Side-chain replacements in a nanobody modelled against BcsQ

The site considered here on the cellulose biosynthesis protein BcsQ poses a mixed chemical problem. Its helices offer largely hydrophobic side chains, while the adjoining loops present exposed backbone and charges of both signs. A binder has to cover the nonpolar surface without stranding polar groups. All structures here are computed, and each verdict on binding comes from a predicted score for the interface, not from measurement.

Target sequence: MAIIALVAAKGSPGVTTSALACALTWHRRLVLAECDPAGGSLLAGFLGGTLDGPRGIGELAVGELRDGNLEATFWSQLVDLDAPKRERLLLPGVVDPAQAGSVTPLWQRFADFFTELDHGDPPYDVLVDCGRLHVPGPPWPLLRAASVVLVVTRARLPEVSATRALVRAIQRDFTEHRVAPGALRLLLVGGGHGRGEISKALQLPVIARLPHDPRTAEVLTLGGTVRVGRPLLRAASELEVPIGALLDRRRARLAWPVTQEVPNAV

Starting nanobody: QVQLVETGGGLVQPGGSLKLSCAASGSNFRNYSMGWYRQAPGKQRELVATMILNVASNSEDSVKGRFTISRDNAKNTVYLQMNSLKPEDTAVYYCNAALIINPNGNYWGQGTQVTVSS

Residues are numbered sequentially along each chain, not by an antibody scheme. Every replacement is in the binder, and each round is compared with the working design, the best so far.

Round 1 makes N54D and V55A in CDR2, and predicted affinity decreases. Originally, binder N54 hydrogen bonds to the backbone of target F46, and binder V55 rests against target F46 and V226. The variant cannot be placed reliably, so its contacts are unknown. A carboxylate lacks the hydrogen-bond donor of asparagine, and alanine covers less nonpolar surface; either could matter. The starting design stays.

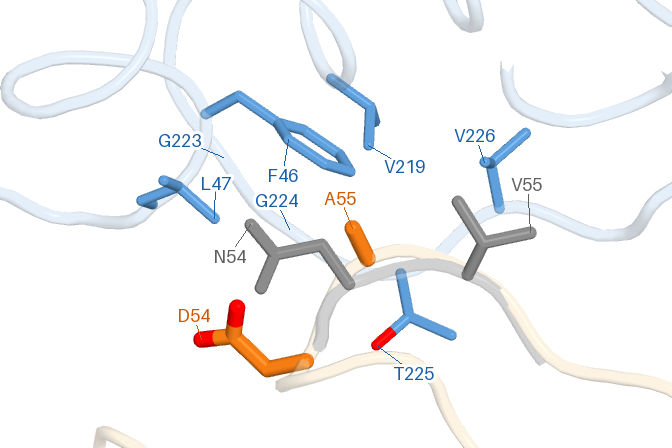
N54D and V55A, laid onto the earlier pose near target F46, G224 and V226, with old side chains gray, new ones orange and target residues blue. Throughout, dashed lines are the polar contacts of just the one model drawn; the text goes by what most predictions agree on, which may be fewer bonds.

In round 2, S33N in CDR1 and L53M in CDR2 give a design far superior by the score. Serine 33 hydrogen bonds to the backbone of target A83, and asparagine reaches that of L81 as well. Leucine 53 touches target L47, while methionine also meets F46. A longer amide and a flexible nonpolar chain plausibly suit these two surfaces, although their contributions cannot be separated. Both enter the working design.

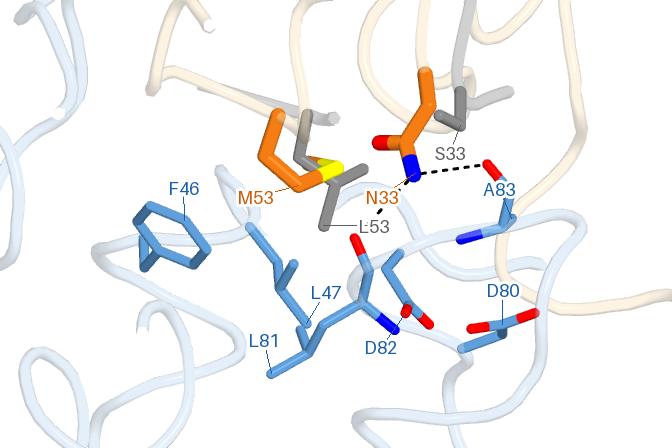
S33N and L53M with target F46, L47, L81 and A83.

Round 3 introduces L99H in CDR3, which is expected to enhance affinity. Both leucine and histidine only graze target A83. Nearby, binder I52 gains contact with target L81, while binder V55 loses target V228. These small shifts do not explain the improvement. H99 is carried forward.

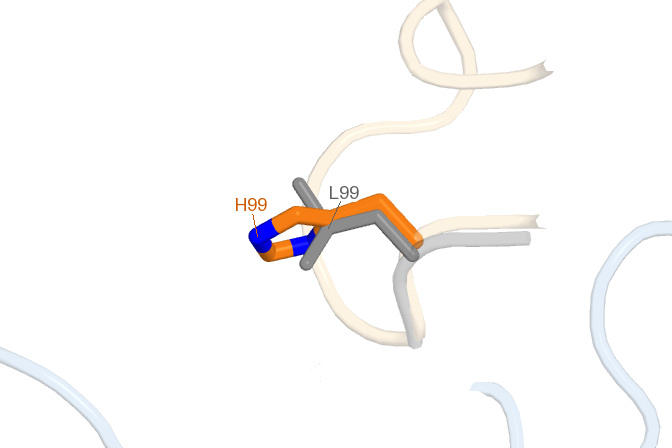
L99H, with no target residue close enough to be drawn.

With N33Y and I52L in round 4, predicted affinity decreases sharply. In the working design, binder N33 bonds to the target backbone, and binder I52 of CDR2 lies against target L81 and D82. The variant yields no dependable model. Tyrosine may be unable to reproduce the bonds of a compact amide, but the altered branching at position 52 could also contribute. Neither is kept.

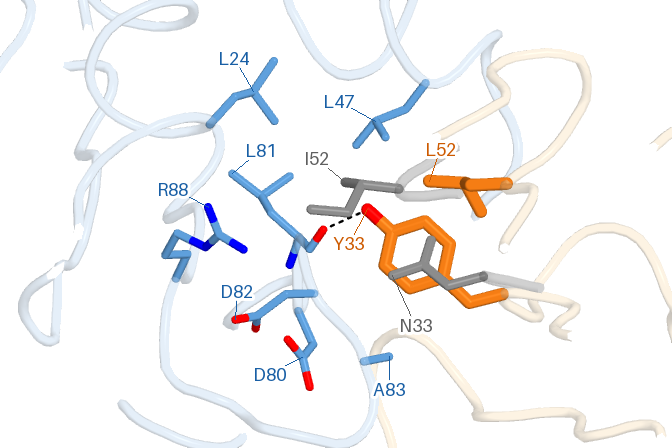
N33Y and I52L beside target L81, D82 and A83.

Round 5 pairs I52A with I100M in CDR3, and the result is inferior by the score. Alanine 52 loses target D82 and hardly reaches L81. Methionine 100 keeps the contact with target V79 and the main-chain bond to D80, but gives up L51. Thinner packing at both positions is a likely cause, and the pair is dropped.

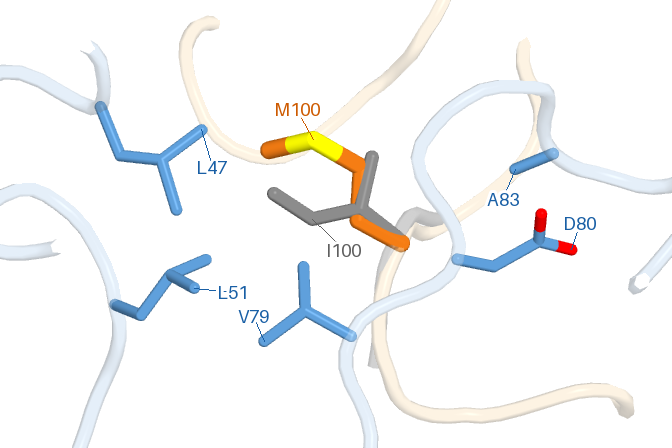
I100M among target L47, L51, V79 and D80.

The replacements of round 6, N33D and I101V, are expected to reduce affinity greatly. Binder I101 in CDR3 ordinarily covers target L51, R55 and V79, and valine is a carbon shorter. Aspartate 33 would remove a donor to the target backbone and put negative charge near target D82. These remain inferences, since the variant's position on the target is uncertain. The working design stands.

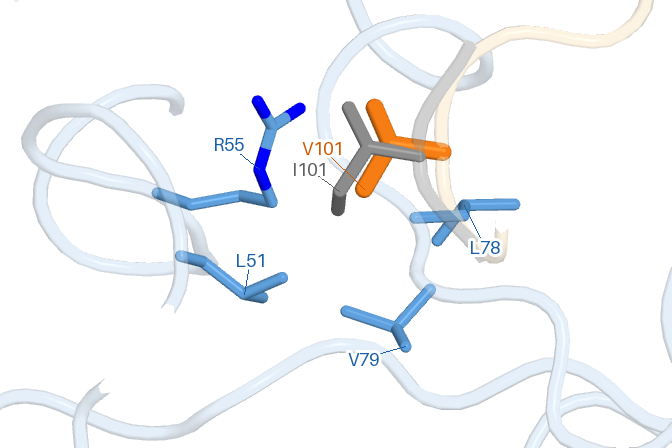
I101V near target L51, R55 and V79.

Round 7 tests I52K alone, and it is far inferior by the score. Lysine still touches target D82 but loses L81, and its positive charge comes close to target K85 and R88. Repulsion and lost nonpolar contact probably outweigh any benefit from the neighbouring acid. Isoleucine is retained.

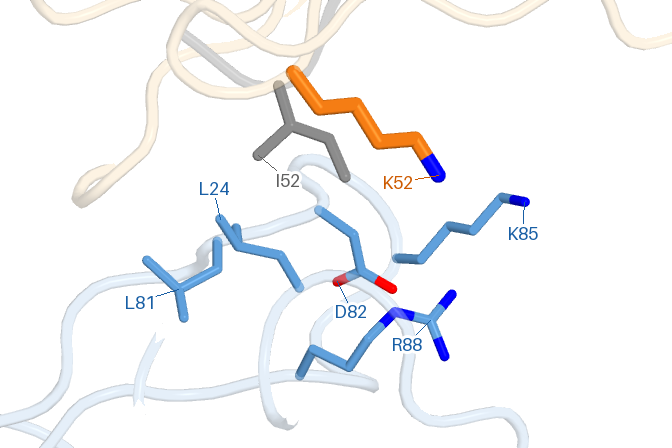
I52K with target L81, D82, K85 and R88.

Round 8 combines N31L in CDR1 with I100R, and predicted affinity increases substantially. Leucine 31 packs against target T50, where asparagine formed a hydrogen bond. Arginine 100 keeps target V79 and the main-chain bond to D80, exchanges L51 for F46, and adds hydrogen bonds to the backbone of D80 and L81. Its long stem and terminal donors appear well matched to nonpolar surface bordered by carbonyls. Binder R30 also gains bonds to the backbone of target G45 and F46. The credit belongs to the pair, and both join the working design.

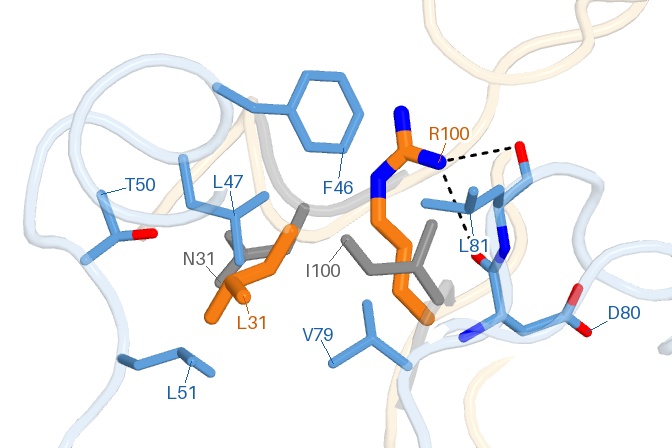
N31L and I100R with target F46, T50, V79, D80 and L81.

For I52W and A56W, the CDR2 replacements of round 9, the expected reduction in affinity is large. Binder I52 now sits against target L24, D82 and R88; tryptophan keeps these and adds L81. Tryptophan 56 reaches target L233, but the main-chain bond that alanine made with target V226 disappears, as does the bond from binder R30 to target F46. The bulky rings may shift the binder enough to disturb its backbone pairing. Both are discarded.

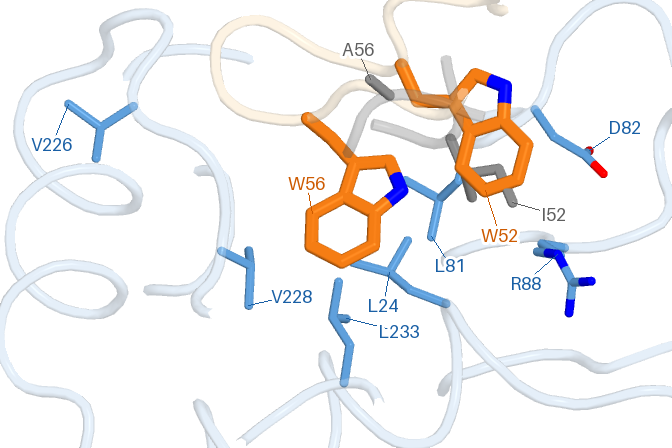
I52W and A56W among target L24, R88, V226 and L233.

Round 10 brings L31W and, in CDR3, A98F, giving a variant much inferior by the score. Position 31 moves from target T50 to L51, while phenylalanine 98 touches the same target residues as alanine, A83 and P84. Binder R30 loses its bonds to target G45 and F46, suggesting that the added bulk displaces CDR1. Neither is adopted.

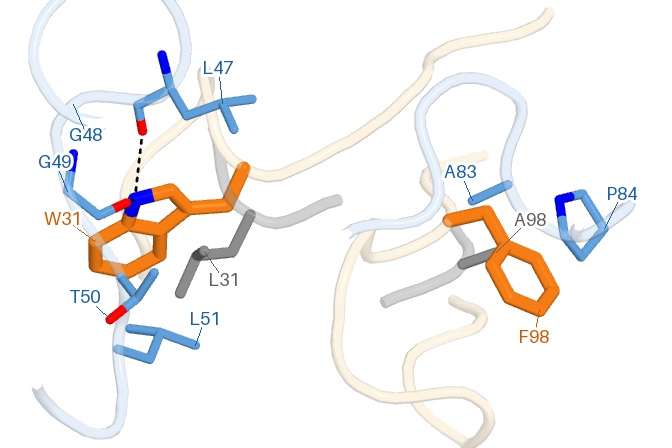
L31W and A98F near target T50, L51, A83 and P84.

In round 11, N28T in CDR1 leaves predicted affinity about the same. Either side chain rests on target T50, so the position seems tolerant of this small polar exchange. Binder R100 loses some contact with target D80 at no evident cost. N28 stays.

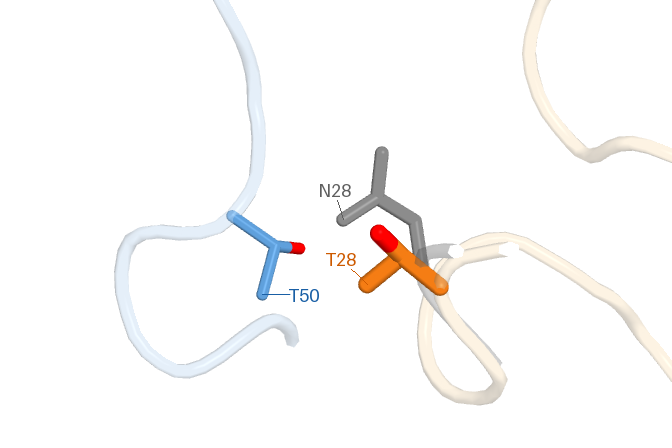
N28T beside target T50.

Round 12 makes I52F and M53L, which together are expected to reduce affinity. Phenylalanine gains target A23 and L81 but loses D82. Binder M53 by now reaches a hydrophobic cluster of target L20, L24, L42 and F46, of which leucine retains only F46. The unbranched methionine may fit more deeply, although binder R30 also loses its bonds to target G45 and F46. The pair is set aside.

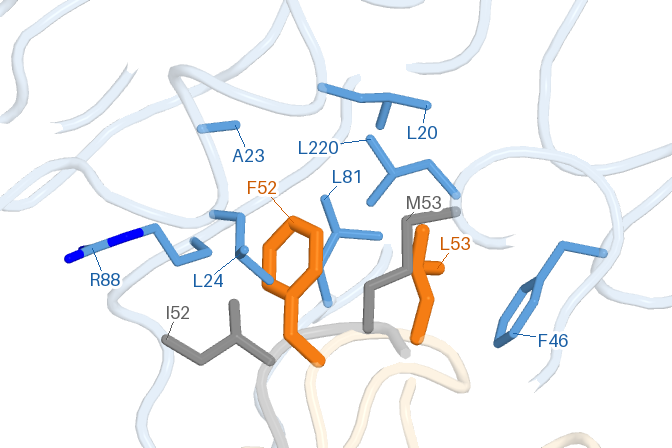
I52F and M53L with target L20, A23, L24, F46 and R88.

When round 13 couples I52K with M53L, predicted affinity decreases. Lysine keeps target L24 and D82 but again approaches the like charge of R88. Leucine holds target L20, L24 and F46 while missing L42. Repulsion and shallower packing could both contribute, and the contacts do not explain why the penalty is milder than in round 7. The working design is unchanged.

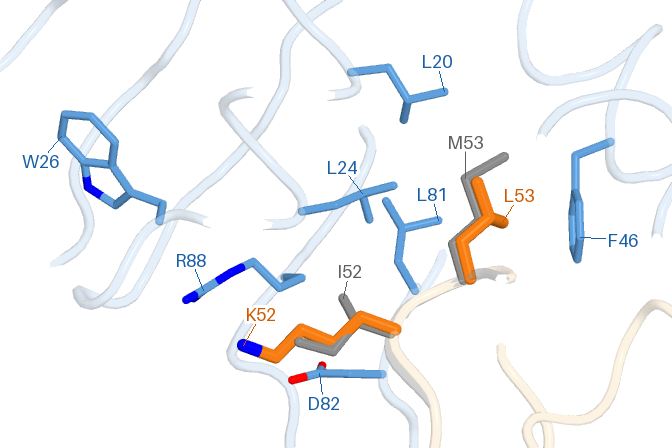
I52K and M53L with target L20, L24, F46, D82 and R88.

The single replacement of round 14, N33V, is markedly inferior by the score. Valine touches target D82 and A83, as asparagine does, but cannot form the side-chain hydrogen bond to the A83 backbone. Binder I52 also loses target L24 and R88, and binder M53 loses target L42. The amide may therefore help seat CDR2 as well, a reading consistent with the tyrosine and aspartate variants. Asparagine remains.

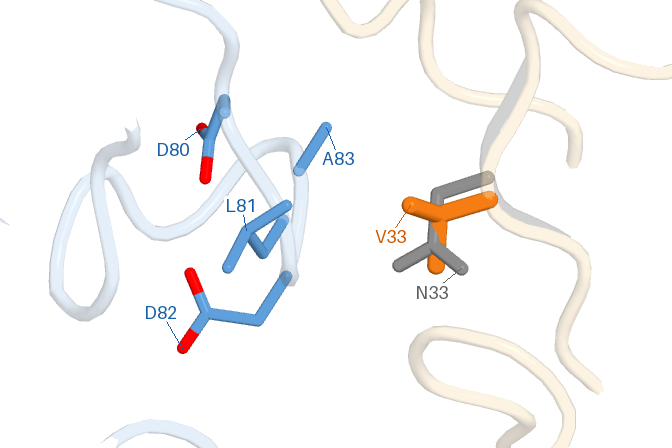
N33V next to target L81, D82 and A83.

Round 15 applies A98S and R100I, and predicted affinity decreases steeply. Serine preserves alanine's contacts with target A83 and P84. Isoleucine touches target L47 and V79 and keeps the main-chain bond to D80, but loses F46 and arginine's additional hydrogen bonds. Binder R30 also loses its bond to target G45. This agrees with a role for arginine, though serine may share responsibility. Neither is kept.

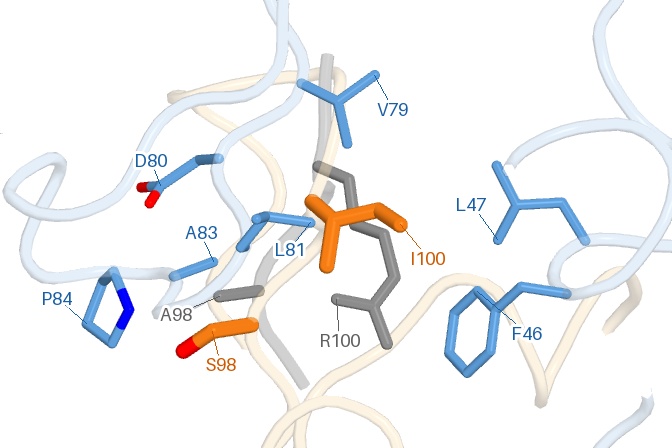
A98S and R100I with target F46, V79, D80, A83 and P84.

The best design overall is that of round 8, carrying N31L, S33N, L53M, L99H and I100R. It is far superior to the start by the score, and its interface is modelled with confidence.

Final nanobody: QVQLVETGGGLVQPGGSLKLSCAASGSNFRLYNMGWYRQAPGKQRELVATMIMNVASNSEDSVKGRFTISRDNAKNTVYLQMNSLKPEDTAVYYCNAAHRINPNGNYWGQGTQVTVSS

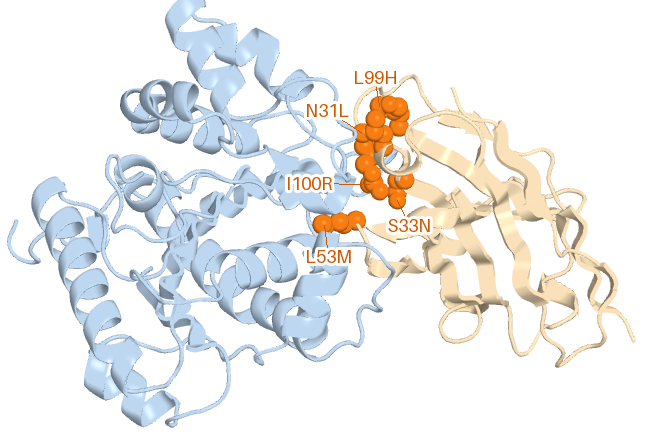
The final complex, with the target pale blue, the binder pale orange and side chains that differ from the start as orange spheres.

The predictions favor a binder that fills the target's hydrophobic patches while hydrogen bonding to its exposed backbone. In CDR2, they favor isoleucine at 52 against target L24, D82 and R88, and methionine at 53 in the cluster of target L20, L24, L42 and F46. Binder N54 and A56 pair with the main chain of target V226, with V55 supplying nonpolar contact between them. In CDR1, the preference is for a neutral amide at 33 bonding to target A83, leucine at 31 on target T50, and R30 reaching the backbone of target G45 and F46. In CDR3, it is for alanine at 98, histidine at 99 for reasons unclear, arginine at 100 along target V79 to L81, and isoleucine at 101 on target L51, R55 and V79.

The clearest things to avoid, each tested alone, are lysine at 52 and valine in place of the amide at 33. Large aromatics at 31, 33, 52, 56 and 98, and aspartate at 33 or 54, are also disfavored, although that evidence comes only from paired replacements.